The target is integration host factor subunit beta.

Target sequence: MIRSELIQKIADENPHLTQRHVERIVNTVFEEIIEALARGDRVELRGFGAFSVKARDARVGRNPRTGEAVEVEDKKVPFFKTGKLLRDRLNAK

Starting minibinder sequence: MSEEYRRLMDLVVKVAKGMPPEEREEFLFIAGAFAGNILAEERGRLGLPEEVLREIRELRRAFFELLEEKARRQ

Predicted starting complex, target first:
Amino acid sequence: MIRSELIQKIADENPHLTQRHVERIVNTVFEEIIEALARGDRVELRGFGAFSVKARDARVGRNPRTGEAVEVEDKKVPFFKTGKLLRDRLNAK
Amino acid sequence: MSEEYRRLMDLVVKVAKGMPPEEREEFLFIAGAFAGNILAEERGRLGLPEEVLREIRELRRAFFELLEEKARRQ
């Protein structure tokens, strides 16, 4: 929802840009984070939280037929975890 | 901490509190990306072409305006 609203706002303000161009601009912000995580870096954001790659149990699975350990191809999915300060503010009455 | 970063944090808290829980995770992810972008620029760590930096700054302005609109509706 918020992503599409941002795209629409940019498109409304810039009628000379195509929808695809607006989407590329929006994606540039995310691509910077994804590239840092692909390098193995953790992205810490003071007061917000941190971006990291989600650790997966699927890196080693079991073949239910043989019980043999099976290596599952890793998919690195970016994950954002709220820090304590932000979480406390969100939960304040 | 810069004024822009602090302002983002304040708006994010206000807006997120008014969101359905299922939309909050995506919202916080997006807000976090903008927070990271602000910090990286403040520290001179963005090695991007000037045209790209201008687009990102315009995108940040638009995001702030969207958050302000959402905050007013609550």

All structures and binding effects described here come from computation rather than measurement.

What does M9→F/A16→G do to the starting binder?

Result: The pair is expected to help, and this mutant becomes the parent sequence. In the binder's first helix, M9 lies against target G47 and F48. F9 keeps those contacts and also reaches target L85, L86 and R89, while position 16 only grazes target L90 either way. The broad ring plausibly covers this mostly nonpolar patch better, though neither mutation is tested alone.

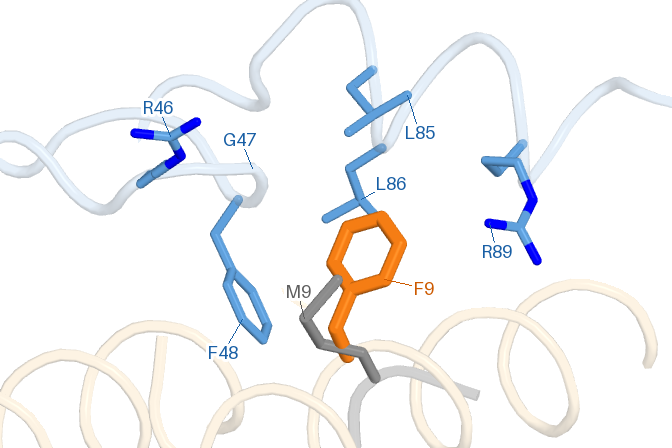
Binder M9→F beside target R46, G47, F48, L85, L86 and R89, with the old side chain gray, the new one orange and target residues blue. In every panel, a dashed line is a polar contact in that particular model; the text goes by what most predictions agree on, which may be fewer bonds.

How does V13→Q/E26→F compare with the new parent sequence?

Result: It ranks far lower and is dropped. Binder Q13 touches target R89 just as valine does. In the second helix, binder E26 hydrogen bonds to the backbone of target I2, whereas F26 cannot and rests against target R3 instead. Losing that polar anchor may account for part of the damage.

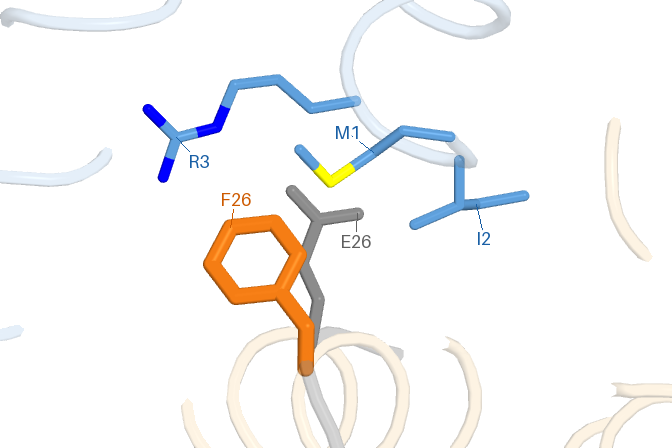
Binder E26→F near target M1, I2 and R3.

What happens with M19→V/K70→M?

Result: This mutant is expected to reduce affinity, so the parent sequence stays. Binder loop residue M19 touches target I2, which the shorter valine no longer reaches. In the third helix, M70 still meets target I2 but lacks the charge for the salt bridge that K70 makes with target E5. Either loss could matter.

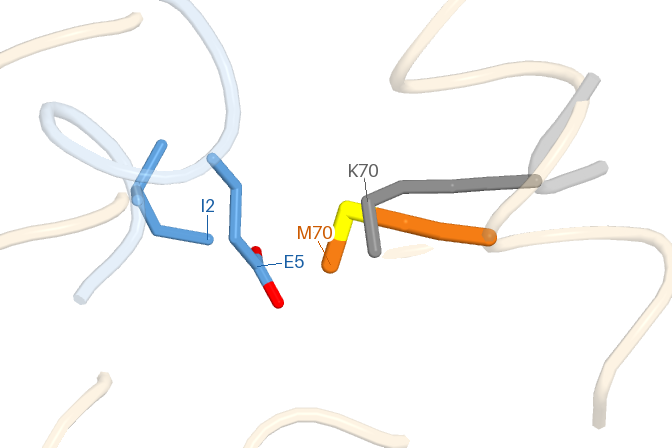
Binder K70→M with target I2 and E5.

Where does Y5→F/F9→V/Q74→S land?

Result: It ranks lower and is set aside. Binder Y5, in the first helix, hydrogen bonds to the backbone of target R46 and leans on R46 and F48. Without the hydroxyl, F5 only brushes them. Binder V9 keeps just target F48 from the patch that F9 covers, and position 74 makes no lasting contact in either form. Thinner coverage by the first helix is the likely cause.

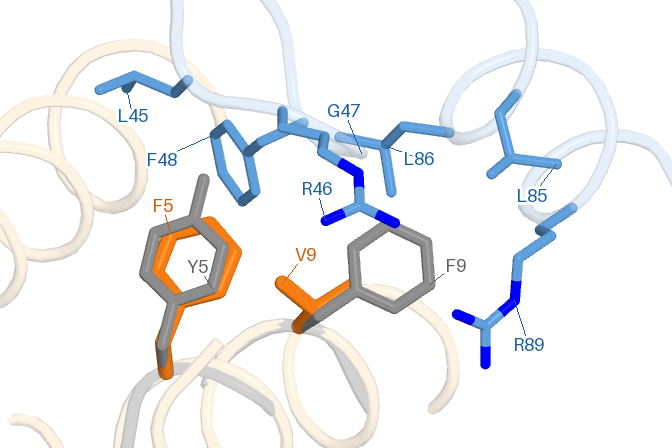
Binder F9→V and Y5→F among target R46, G47, F48, L85, L86 and R89.

What is the effect of E26→Y/A35→L/L59→F?

Result: The combination is predicted to be damaging and is not kept. Binder Y26 gives up the hydrogen bond to target I2 and hardly meets R3. Binder L35 touches target F48, as alanine does. In the third helix, F59 keeps target L6, V26 and V29 but trades F30 for I10 and I25. An aromatic residue at 26 is again a suspect, although its effect cannot be separated from the others.

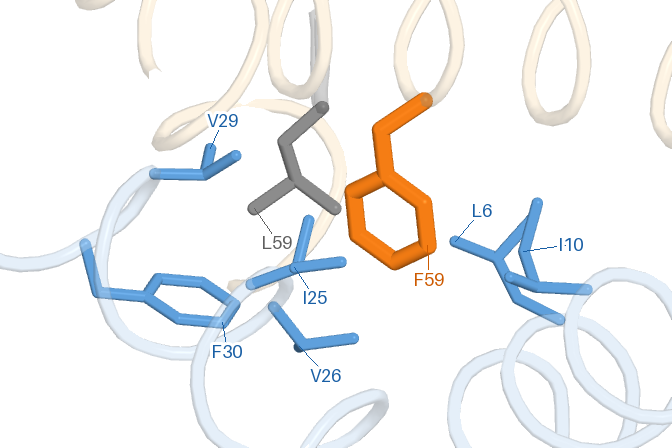
Binder L59→F with target L6, I10, I25, V26, V29 and F30.

What does M19→Q do by itself?

Result: It is predicted to be tolerated, with no real gain, and the parent sequence stands. The binder loop loses its contact with target I2. Binder E26 also loses its hydrogen bond there, while E23 gains one to the backbone of target M1. M19 therefore looks dispensable, which tentatively points to K70→M as the costlier half of the earlier pair.

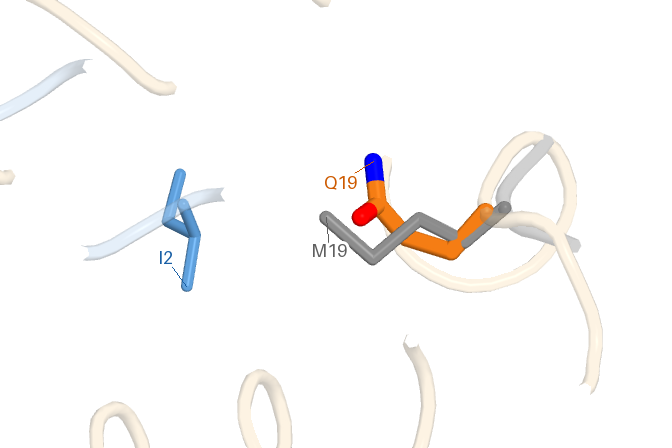
Binder M19→Q near target I2.

How does Y5→F/L8→F/K70→A fare?

Result: These mutations are expected to hurt, and none is retained. Binder F5 and F8 both touch target F48, as their predecessors do, but the hydrogen bond to the backbone of target R46 disappears. Binder A70 loses both target I2 and the salt bridge with E5. Nonpolar contact alone does not seem to replace these polar links.

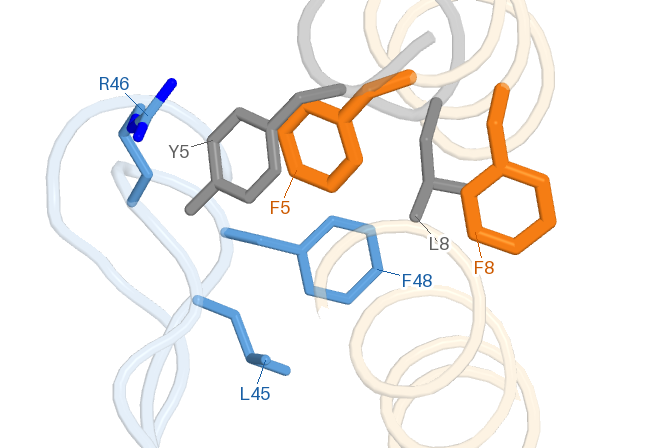
Binder Y5→F and L8→F beside target L45, R46 and F48.

What about K17→N/L59→E?

Result: The mutant ranks about level with the parent sequence, which remains in place. Binder N17, in the first helix, still touches target L90 and hydrogen bonds to the backbone of R89 and N91 rather than A92. Binder E59 leaves target L6, V29 and F30, lies along I10, I25 and V26, and hydrogen bonds to T28. That polar partner may offset the cost of putting a charge near nonpolar side chains.

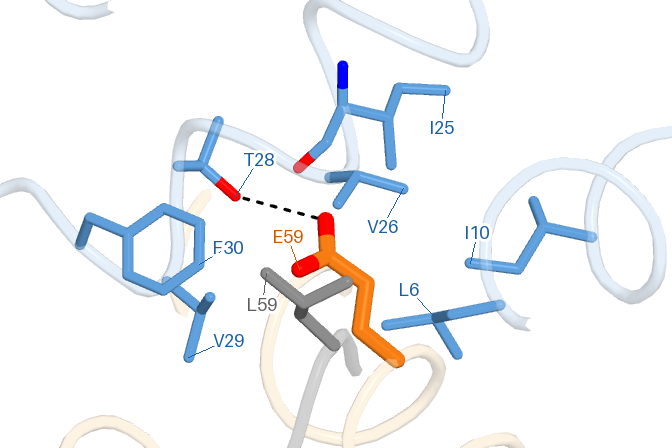
Binder L59→E among target L6, I10, I25, V26, T28, V29 and F30.

How does L59→A perform alone?

Result: It is expected to enhance affinity and joins the parent sequence. Binder L59 sits against target L6, V26, V29 and F30, whereas A59 only skims L6, I10 and I25, so the local contacts do not explain the gain. The second helix may settle differently: binder F29 and A33 pick up target F30, F29 leaves target I34, and binder F34 moves from target F30 and I33 to L6.

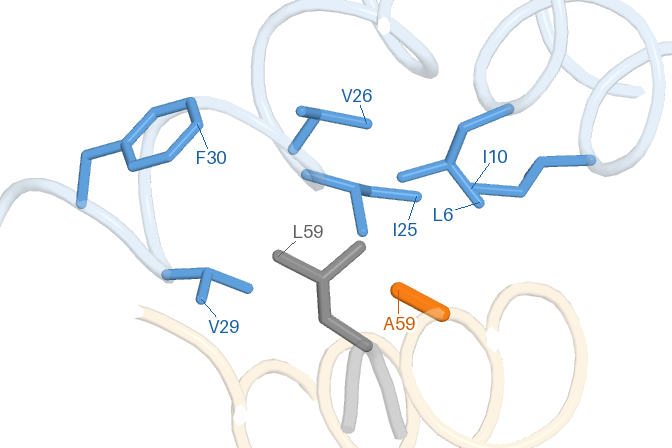
Binder L59→A with target L6, I10, I25, V26, V29 and F30.

What does G32→A do in this background?

Result: The predicted effect is neutral, and glycine stays. In the binder's second helix, G32 is only lightly in touch with target L45, F51 and F80. The added methyl group makes firmer contact with F51 and F80, while binder V12 loses target L86. There appears to be room here for a small side chain, but little reward.

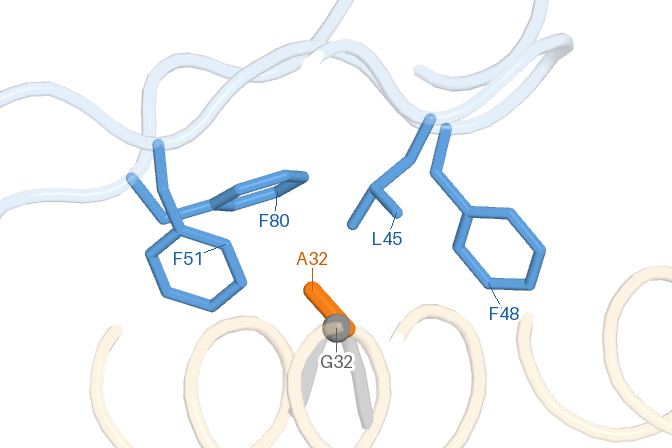
Binder G32→A facing target L45, F48, F51 and F80.

Where does F9→W/F29→Y/G32→M rank?

Result: It ranks lower than the parent sequence and is discarded. Binder W9 covers most of the same patch as F9 but misses target L86. In the second helix, Y29 keeps target F51 and F80 while losing F30 and P78, and M32 reaches target L45, F48 and F80. Each new side chain is larger, so crowding is a reasonable guess, with no single mutation clearly responsible.

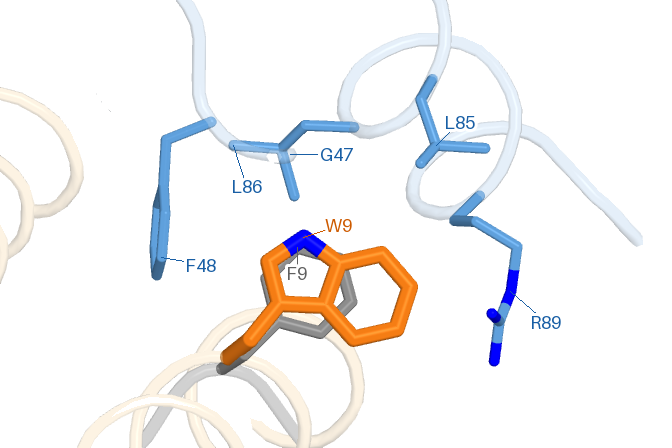
Binder F9→W beside target G47, F48, L85, L86 and R89.

What follows from G47→N in the binder?

Result: Predicted affinity is essentially unchanged, and the parent sequence is retained. This loop position has no persistent contact with the target as either glycine or asparagine, which probably explains the indifference. Elsewhere, binder E26 slips away from target M1.

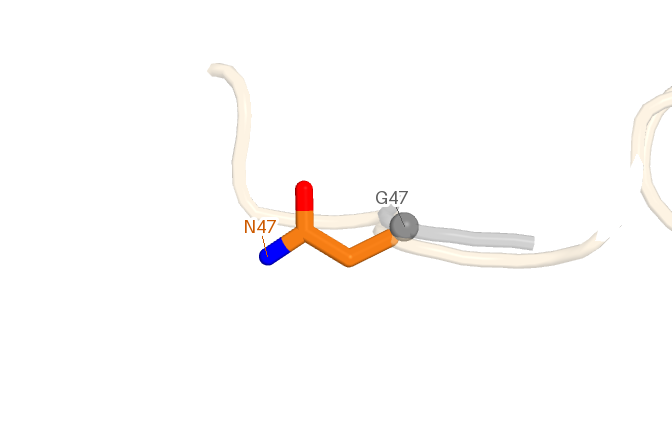
Binder G47→N, with no target residue close enough to draw.

How does V12→M/I30→Q/E55→Q turn out?

Result: It is predicted to be severely damaging and is left behind. Binder M12 keeps target F48 but loses L86, while Q55 preserves the glutamate's contacts with target H21 and I25. Binder Q30 still meets target I2, R3 and F30, and even adds a hydrogen bond to the backbone of R3. Yet the whole binder shifts, and its E26 loses target I2. A polar group against the ring of target F30 may be a poor substitute for isoleucine.

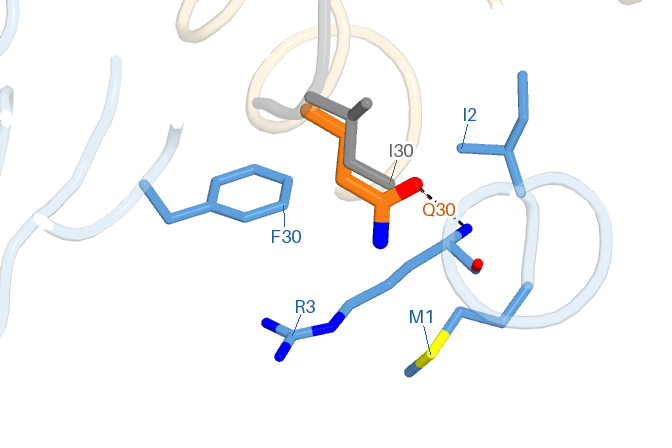
Binder I30→Q with target M1, I2, R3 and F30.

What comes of F29→E/I30→E/N37→H, all in the second helix?

Result: The mutant is expected to reduce affinity sharply, so the parent sequence holds. Binder E29 retains target F51 and F80 but loses F30 and P78. Binder E30 keeps its neighbours and adds a salt bridge and a backbone hydrogen bond with target R3. Position 37 stays marginal, grazing target I33 rather than E32. Stripping water from carboxylates beside aromatic rings probably costs more than the new bonds repay.

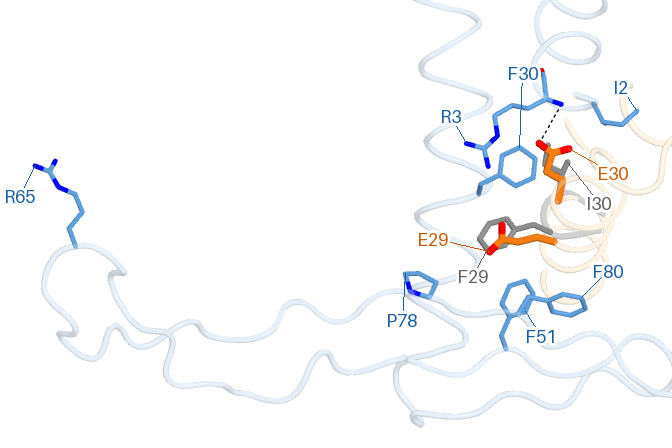
Binder F29→E and I30→E among target I2, R3, F30, F51, P78 and F80.

How does F9→Y compare?

Result: Tyrosine is predicted to be tolerated, but it does not displace F9. Binder Y9 keeps target G47, F48, L86 and R89 and loses L85. Elsewhere, binder R24 gains a hydrogen bond to target N91 as binder K17 loses its own to target A92. The shared six-membered ring seems to supply what this position needs.

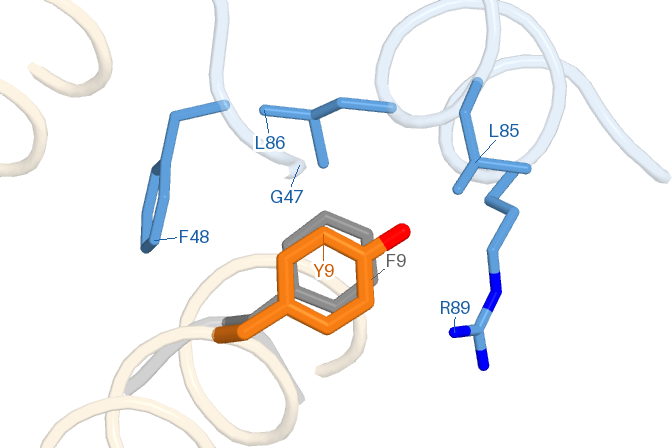
Binder F9→Y beside target G47, F48, L85, L86 and R89.

What does E55→V do?

Result: This mutation is expected to hurt and is not adopted. In the third helix, binder E55 hydrogen bonds to target H21 and lies against I25. Valine gives up both and touches target V29, and binder E26 also loses its hold on target M1 and I2. The position appears to prefer a longer, polar side chain that can reach the histidine.

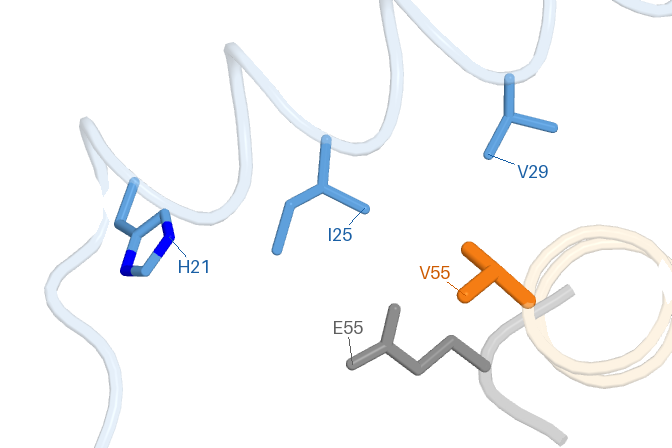
Binder E55→V near target H21, I25 and V29.

What happens with L28→K?

Result: It ranks about the same, and leucine remains. Binder L28, in the second helix, contacts target F80 and L90. Lysine keeps both, adds target L86 and hydrogen bonds to T82, while binder V12 loses L86. Its long hydrocarbon stem can presumably stand in for leucine, but the extra contacts bring no predicted advantage.

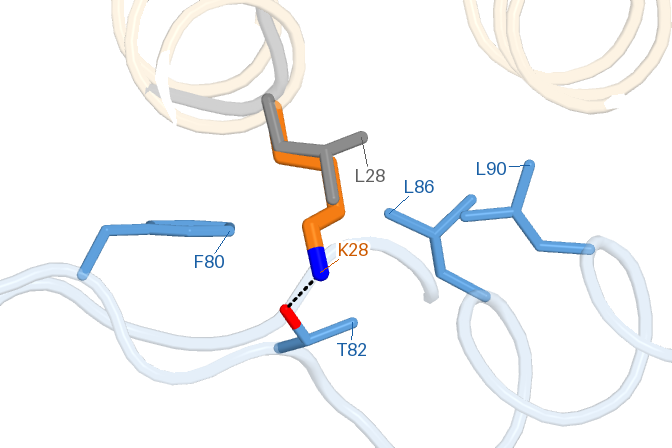
Binder L28→K with target F80, T82, L86 and L90.

How does G32→A/E58→F/A59→L fare?

Result: The set is predicted to be advantageous, and all three mutations are carried forward. In the third helix, binder E58 scarcely reaches target N14, whereas F58 rests on target I10. The restored L59 contacts target L6, V26 and V29, and binder A32 meets target F80. Earlier, A32 alone is neutral and L59 ranks below A59, so the new nonpolar contact from F58 is an appealing explanation. It is not isolated, however, and the mutations may depend on one another.

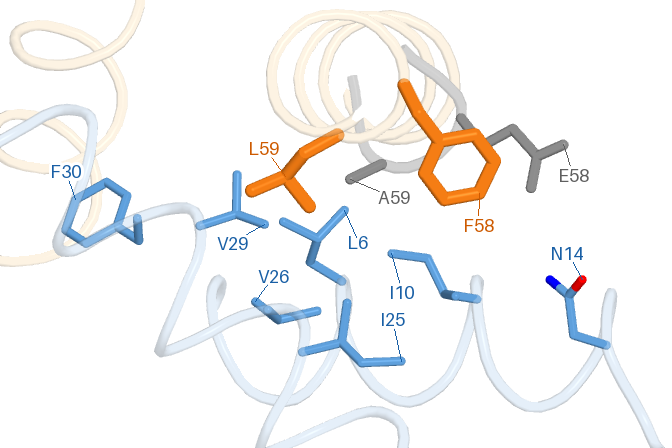
Binder A59→L and E58→F among target L6, I10, N14, I25, V26, V29 and F30.

This last mutant is the best design overall, ranking far higher than the start, with a confidently predicted interface. Its net mutations are M9→F/A16→G/G32→A/E58→F, since position 59 has returned to leucine.

Final sequence: MSEEYRRLFDLVVKVGKGMPPEEREEFLFIAAAFAGNILAEERGRLGLPEEVLREIRFLRRAFFELLEEKARRQ

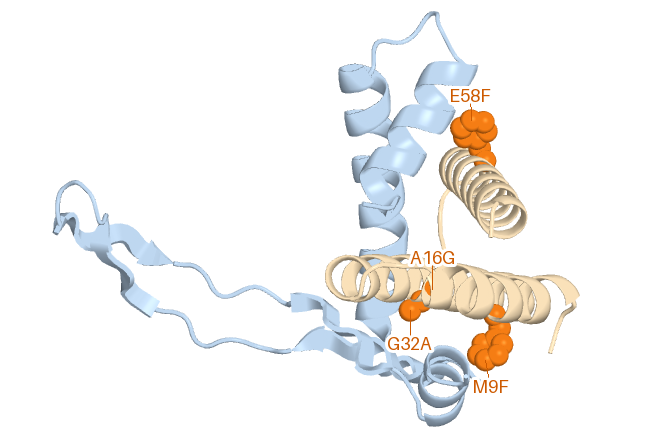
The whole final complex, with the target pale blue, the binder pale orange and side chains that differ from the start shown as orange spheres.

Against this target, the predictions favor nonpolar contact from all three binder helices. On the first, they favor phenylalanine or tyrosine at position 9, spanning target F48, L86 and R89. On the second, they favor keeping hydrophobic F29 and I30 against target F30, with glycine or alanine at 32. On the third, the best design places F58 on target I10 and L59 on target L6, V26 and V29, although the preferred size at 59 may depend on its neighbours.

They also favor retaining polar anchors around that surface: binder Y5 and E26 for the backbone of target R46 and I2, respectively, and binder K70 for target E5. Glutamate is preferred to valine at binder 55, though its bond to target H21 is not among the final contacts. Binder positions 19, 28 and 47 each tolerate a polar replacement.

The changes to avoid, judged from mutants with several mutations at once, are polar or acidic residues at binder 29 and 30, aromatics at 26, valine at 9, and enlarging 9, 29 and 32 together. Throughout, an extra hydrogen bond or salt bridge is no guarantee of better predicted binding, particularly when it brings a polar group onto a nonpolar part of the target.